Target, transcription elongation factor 1 homolog: MGKRKSKRKAPTKAKAVMPLDTQFNCPFCNHERVCEVKMDREKNVGYISCRVCSEDFQTNINYLSEPIDVYSDWVDACEQANNA

Starting binder: SMRMARLMKIFKRRAAHMHRYMQRALKASEDEEDKRVIRRIIEVNDRAHAAETKRDKMRYLRELRALGAKLPDDLKQDMERLLGSMMSVVEQFQ

Here is the predicted structure of the unmutated complex.
Amino acid sequence: MGKRKSKRKAPTKAKAVMPLDTQFNCPFCNHERVCEVKMDREKNVGYISCRVCSEDFQTNINYLSEPIDVYSDWVDACEQANNA
Amino acid sequence: SMRMARLMKIFKRRAAHMHRYMQRALKASEDEEDKRVIRRIIEVNDRAHAAETKRDKMRYLRELRALGAKLPDDLKQDMERLLGSMMSVVEQFQ
Repeated sequence: MGKRKSKRKAPTKAKAVMPLDTQFNCPFCNHERVCEVKMDREKNVGYISCRVCSEDFQTNINYLSEPIDVYSDWVDACEQANNA
Repeated sequence: SMRMARLMKIFKRRAAHMHRYMQRALKASEDEEDKRVIRRIIEVNDRAHAAETKRDKMRYLRELRALGAKLPDDLKQDMERLLGSMMSVVEQFQ
């Protein structure tokens, strides 16, 4: 009597598809983790938008850019505008 | 003052952005001269962040501009954008 253990691995699961560094707090409405970044590496543009208040921002990116850089640019732009 | 505190917060964020970007550039670079320039940029950027006076911060930022001129064109363009943003904030300091 034997028990055979089969080993099976799914190629990819919807595991950490949404890393924490791609969900950001909105600088306009202050809701948490409502902003999502999209990196268009063909056009070299990063986009960020809030799913609650629909505010958005875009900035140029290159191969070294990451989503947090797009968010950081957005937050800085918002703070500049509020202080101007 | 609250205005000065906001300007310092913005500068800190922009200095952190420069630091992250240049660390990635260093890791991705295969050219030893570029690596040397990037390491110097990181060091000078950290000094600009730590400097207490407008004058000292601006002095380090001008040094960053000179170092950035030695970078490959794609890195140079991004460096100049980040640096200009940092200088713009420091110009508003008291």

All structures and binding effects described here are computed estimates that experiments would need to confirm.

## Step 1

The modeled complex suggested that Ile10Arg + Lys12Glu + His17Gln greatly tightened binding relative to the starting binder. All three positions lay in the binder's first helix. Ile10 had rested against target Glu79, whereas Arg10 formed a salt bridge with target Asp76 and lay against Gln80. Gln17 kept the histidine's hydrogen bond to target Asp73 but not its packing with Asp69. Position 12 made no steady contact either way.

Elsewhere, binder Arg14 gained a salt bridge to target Asp73 and binder Ser85 a hydrogen bond to target Asp76, while binder Arg20 lost its bridge to target Asp69. An added positive charge plausibly suited this acidic target helix, but no mutation could be credited alone. The variant became the parent sequence, the best design so far and the basis for further mutations.

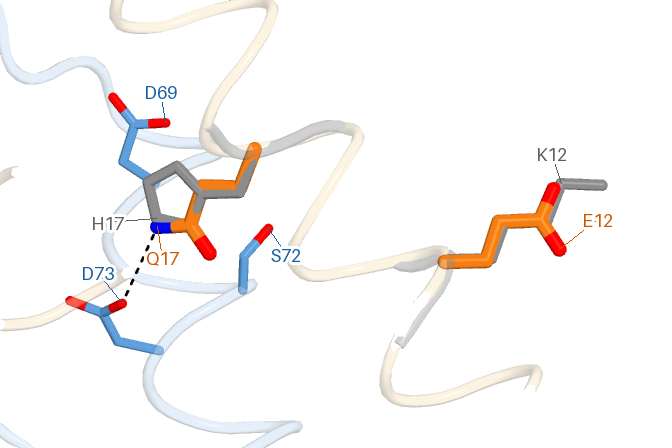
His17Gln and Lys12Glu are shown with target Asp69, Ser72 and Asp73, with old side chains gray, new ones orange and target residues blue. Dashes in these pictures mark polar contacts in a single prediction; only those that persist from model to model count as bonds in the text.

## Step 2

Predicted affinity for Arg14Leu + Leu26Ile + Ser29Tyr: compromised. Binder Arg14 had formed salt bridges with target Asp73 and Asp76, but the uncharged leucine only grazed Asp76. Binder Ser85 also lost its hydrogen bond. Position 26 stayed out of contact, and Tyr29, in a loop, merely brushed target Tyr63. The missing charge was the likeliest cause, and the parent sequence was kept.

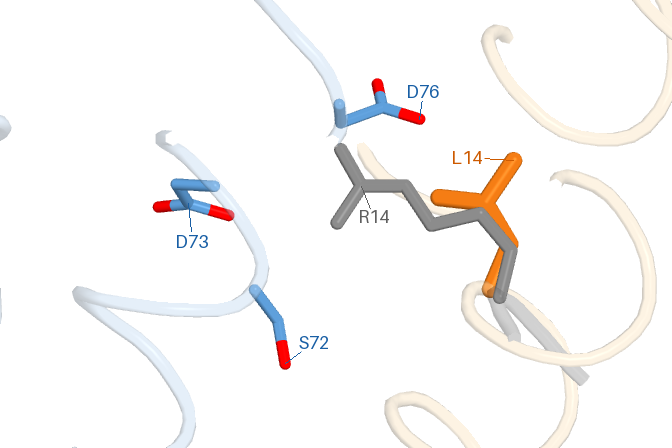
Arg14Leu is shown with target Ser72, Asp73 and Asp76.

## Step 3

With Ser85Arg, binding was expected to fall sharply relative to the parent sequence. The serine, in the binder's fourth helix, had hydrogen-bonded to target Asp76. Arginine might seem a natural partner for aspartate, yet the variant could not be placed reliably on the target, leaving no contacts to interpret. Perhaps the long side chain did not fit. The mutation was dropped.

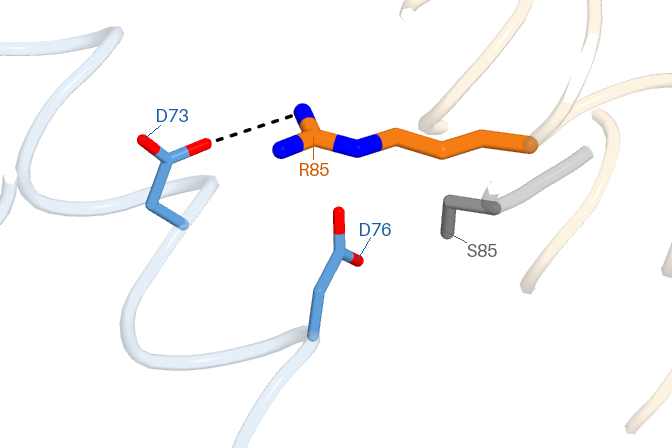
Ser85Arg is shown with target Asp73 and Asp76.

## Step 4

When Asp34Glu + Asp74Tyr + Ser85Asn was modeled, the complex was strongly destabilized. Tyr74, in the fourth helix, settled against target Tyr63, which the aspartate had only skimmed. However, Asn85 lost the serine's hydrogen bond, and position 34 remained out of contact. Binder Arg10 let go of target Asp76 and Gln80, and binder Arg13 bridged to Asp76 instead. The aromatic contact apparently could not offset this rearrangement, and the parent sequence stood.

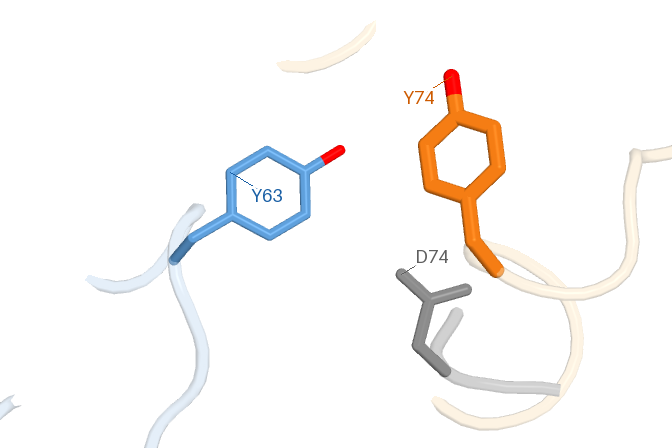
Asp74Tyr is shown with target Tyr63.

## Step 5

The binder was changed by Asp78Glu, and a large enhancement of binding was predicted. In the fourth helix, Asp78 had hydrogen-bonded to Asn62 in a target loop, whereas the longer glutamate hardly reached that residue. Binder Ser85 lost its hydrogen bond too, so these local contacts did not explain the gain.

The benefit may have been indirect: binder Arg20 recovered its salt bridge to target Asp69, and binder Tyr21 now nestled against target Asn62. This variant became the new parent sequence.

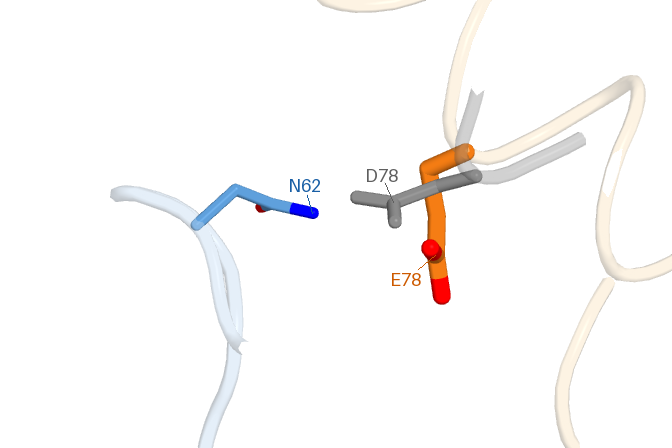
Asp78Glu is shown with target Asn62.

## Step 6

The model suggested that Arg20Asn + Ala25Met + Glu78Asn greatly loosened binding. Binder Arg20 had lain along target Ile68, bridged to Asp69 and hydrogen-bonded to Ser72, and asparagine kept none of this. The binder adopted a different pose, with Met25 against target Val17 and Met18, and Asn78 contacting target Leu20 and the Met18 backbone. These new contacts probably reflected displacement from the original site. The parent sequence was retained.

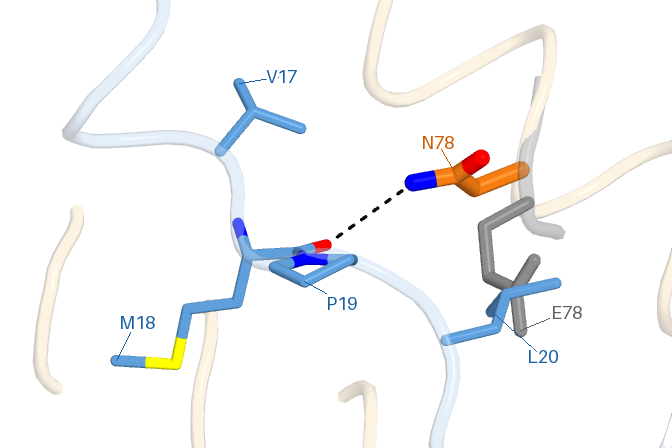
Glu78Asn is shown in the new pose with target Val17, Met18, Pro19 and Leu20.

## Step 7

Predicted affinity for Arg10Met + Tyr21Ala + Arg81Ser: severely compromised. No dependable binding arrangement emerged. In the parent sequence, Arg10 had bridged to target Asp76, Tyr21 had hydrogen-bonded to target Asn62 and leaned on Leu64, and Arg81 had bridged to target Asp73. Removing two charges and an aromatic ring together probably left too little to hold the binder, though their shares could not be separated. The variant was discarded.

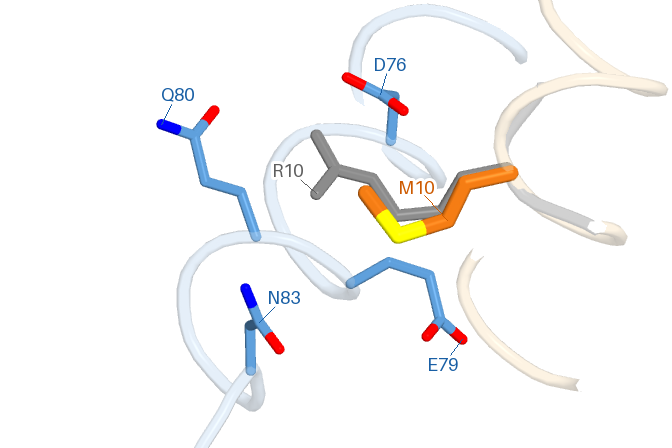
Arg10Met is laid onto the parent sequence's pose with target Asp76, Glu79, Gln80 and Asn83.

## Step 8

With Arg10Leu + Arg24Lys + Ala25Leu, binding was expected to decrease steeply. Binder Arg24 had hydrogen-bonded to the backbone of target Leu64, lain against Glu66 and bridged to Asp69. Lysine kept the charge but made no steady contact. In a different pose, Leu10 met target Asp69 instead of Asp76, and Leu25 met target Ala16. Losing arginines near opposite ends of the binding face may have let the helix move. The parent sequence remained.

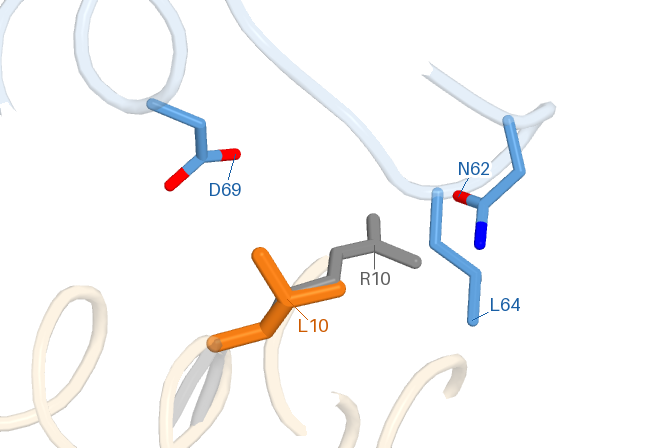
Arg10Leu is shown in the new pose with target Asn62, Leu64 and Asp69.

## Step 9

When Arg14Leu was modeled alone, the complex was destabilized. The salt bridges to target Asp73 and Asp76 again gave way to a glancing contact with Asp76, and the pose shifted. This isolated the mutation suspected in step 2 and suggested that a hydrophobic side chain was a poor partner for these carboxylates. Arg14 was kept.

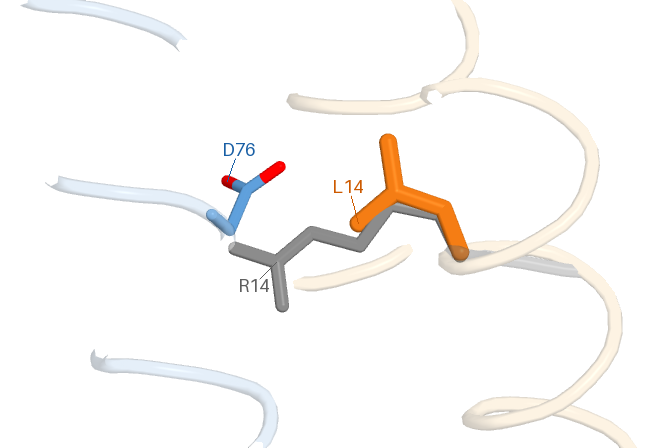
Arg14Leu is shown in the shifted pose with target Asp76.

## Step 10

The binder was changed by Arg14Asn, and the predicted result was a large impairment. The short, neutral amide scarcely met target Asp76 and formed no salt bridge. Binder Arg13 picked up a bridge to target Asp76 and a contact with Ser72, without rescuing the variant. Polarity alone thus seemed insufficient at position 14, which likely needed both charge and reach. Arg14 stayed.

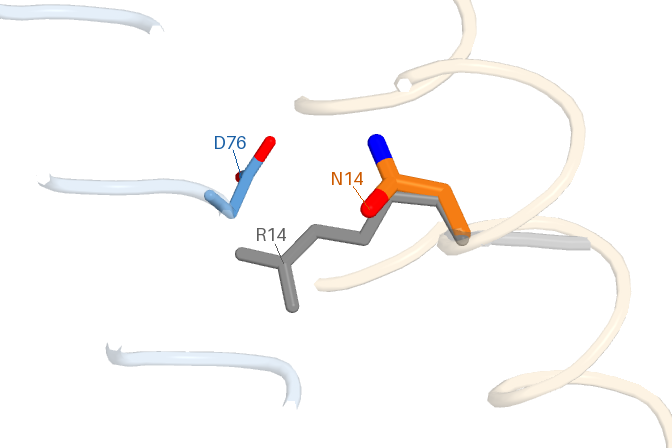
Arg14Asn is shown with target Asp76.

## Step 11

The modeled complex suggested that Arg20Val loosened binding substantially. Valine could not reproduce the arginine's contacts with target Ile68, Asp69 and Ser72, and in a different pose it only brushed target Leu20. Because this single mutation was enough to displace the binder, Arg20 appeared to be an anchor, its long stem providing packing and its charged tip polar bonds. The mutation was rejected.

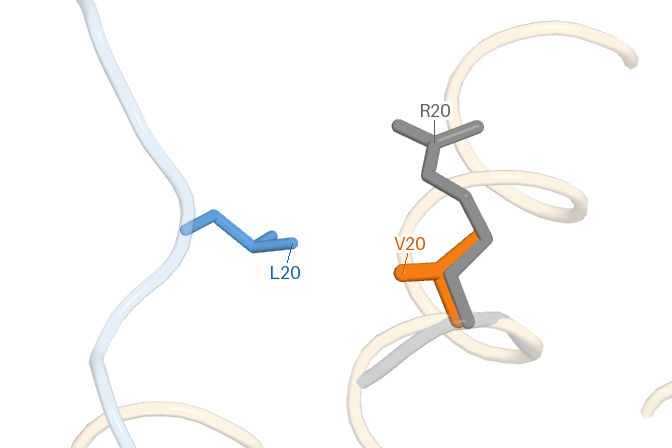
Arg20Val is shown in the new pose with target Leu20.

## Step 12

Predicted affinity for Arg24His: compromised. Histidine hydrogen-bonded to target Tyr63 and lay against Tyr63 and Leu64, but gave up the arginine's links to Glu66, Asp69 and the Leu64 backbone. The pose shifted, changing the packing of binder Arg10, Arg13 and Arg14. The shorter, largely neutral ring presumably could not tie the target's loop to its helix as arginine had. The parent sequence was unchanged.

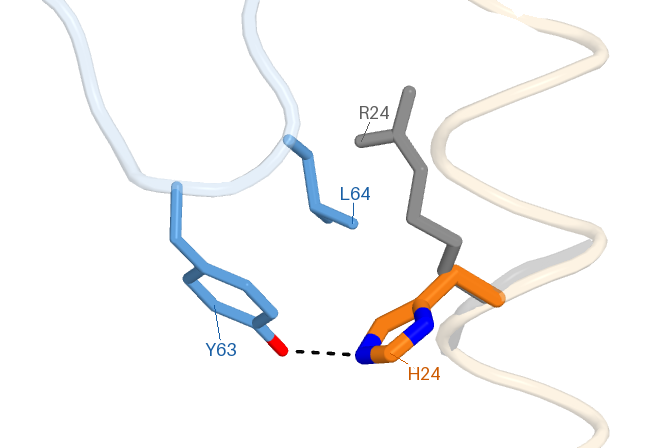
Arg24His is shown in the shifted pose with target Tyr63 and Leu64.

## Step 13

With Arg14Lys + Arg81Glu + Gln92Asn, binding was expected to drop markedly. Lys14 bridged only to target Asp76, and Glu81 made no steady contact, so target Asp73 lost its salt bridges. Position 92 stayed out of contact. As the pose shifted, binder Arg20 lost its hydrogen bond to target Ser72 and binder Tyr21 released target Asn62. Repulsion between Glu81 and the target's aspartate may have contributed, but this was not tested alone. The variant was set aside.

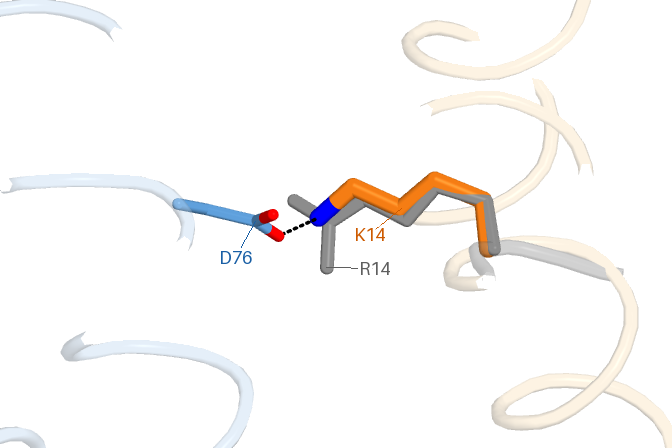
Arg14Lys is shown in the shifted pose with target Asp76.

## Step 14

When Arg13Gln was modeled, the complex became less stable. Binder Arg13 had no salt bridge in the parent sequence but rested against target Val75, which glutamine only grazed. The arginine may have been useful for its long hydrocarbon stem, for its general attraction to an acidic surface, or both. It was retained.

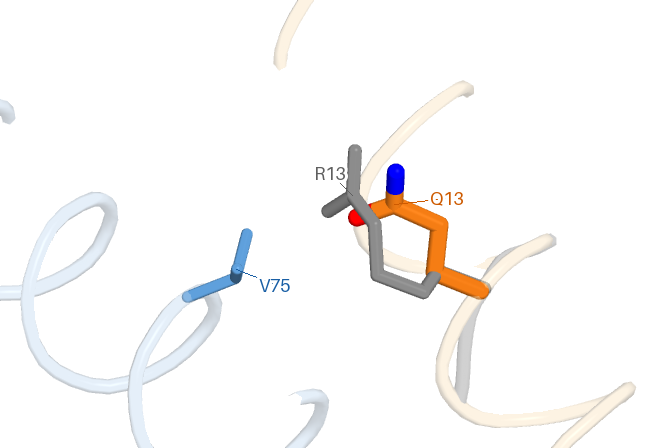
Arg13Gln is shown with target Val75.

## Step 15

The binder was changed by Arg10Lys + Ala28Ile + Asp74Phe, and binding was predicted to be heavily impaired. Lys10 still lay against target Asp76 but lost the salt bridge and the contacts with Glu79 and Gln80. Phe74 could not keep the aspartate's hydrogen bond to target Tyr63. Ile28 added packing with target Tyr63 and Leu64, and binder Arg13 reached target Ser72 and Asp76, yet these gains apparently fell short. The parent sequence was kept.

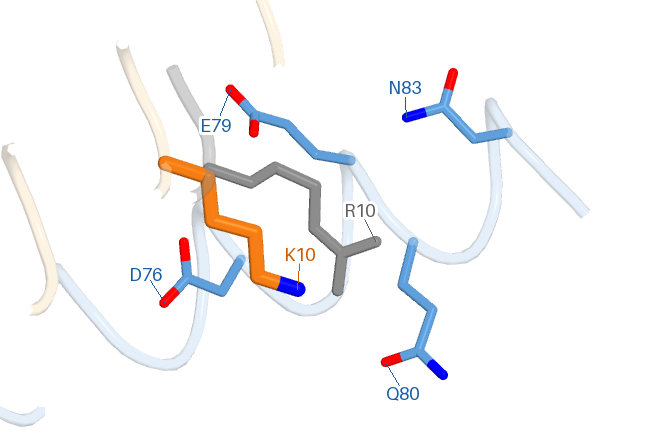
Arg10Lys is shown with target Asp76, Glu79, Gln80 and Asn83.

## Step 16

The model suggested that Arg13Pro + Arg14Gln + Arg24Lys greatly weakened binding, and it gave no trustworthy placement for the binder. The three arginines had engaged the target from Leu64 to Asp76. Proline, which lacks a backbone amide hydrogen, may also have distorted the first helix. No single cause could be assigned, and the variant was dropped.

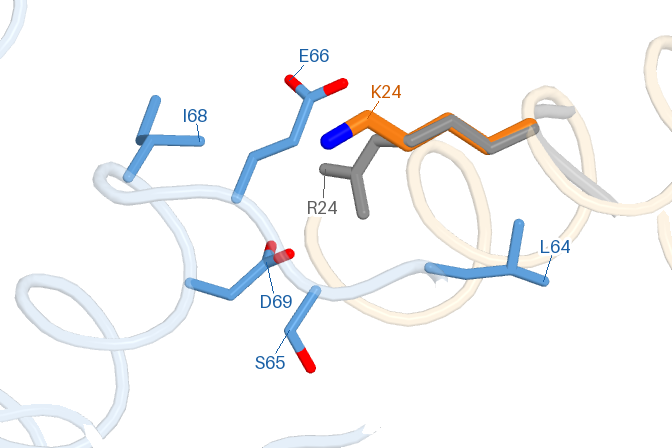
Arg24Lys is laid onto the parent sequence's pose with target Leu64, Ser65, Glu66, Ile68 and Asp69.

## Step 17

Predicted affinity for Glu78Ser: compromised. Serine restored a hydrogen bond to target Asn62, and binder Glu30 gained a contact with target Lys9, but binder Arg20 lost its bridge to target Asp69. This mirrored step 5: with either aspartate or serine at position 78, the Asn62 bond was present and the Arg20 bridge absent. Glutamate may therefore have allowed the first helix to sit better, and it was kept.

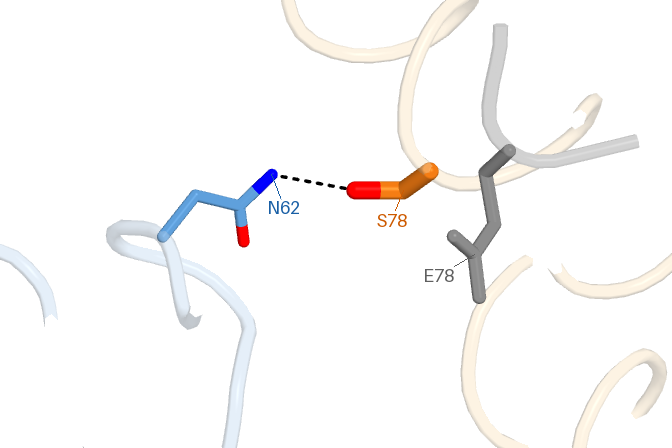
Glu78Ser is shown with target Asn62.

## The best design

The best design was the parent sequence from step 5, carrying Ile10Arg + Lys12Glu + His17Gln + Asp78Glu. It was predicted to bind far better than the starting binder, with a confidently modeled interface.

Final binder: SMRMARLMKRFERRAAQMHRYMQRALKASEDEEDKRVIRRIIEVNDRAHAAETKRDKMRYLRELRALGAKLPDDLKQEMERLLGSMMSVVEQFQ

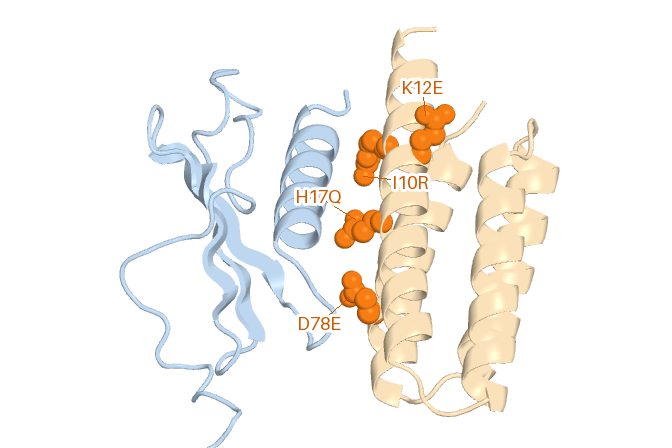
The final complex is shown with the target pale blue, the binder pale orange and the side chains that differ from the start as orange spheres.

## What the target wanted

The predictions favored long, positively charged side chains facing the target's acidic helix. Single mutations supported binder Arg14 at target Asp73 and Asp76, Arg20 at Ile68, Asp69 and Ser72, Arg24 at Asp69 and the adjoining loop, and Arg13 at Val75. Binder Arg10 at target Asp76 and Arg81 at target Asp73 fitted this pattern, though they were changed only in combinations.

Around these charges, the favored design used polar partners whose effects were never isolated: Gln17 for target Asp73, Tyr21 for target Asn62 and Leu64, and Asp74 for target Tyr63. Binder position 78 did best with glutamate, despite making little direct contact.

The predictions argued against shorter or neutral replacements for the interface arginines, and against arginine at binder position 85. Lysine never preserved an arginine's full contacts, although it was tried only alongside other mutations. New packing or hydrogen bonds at the target's loop were not favored when they came with the loss of arginine salt bridges.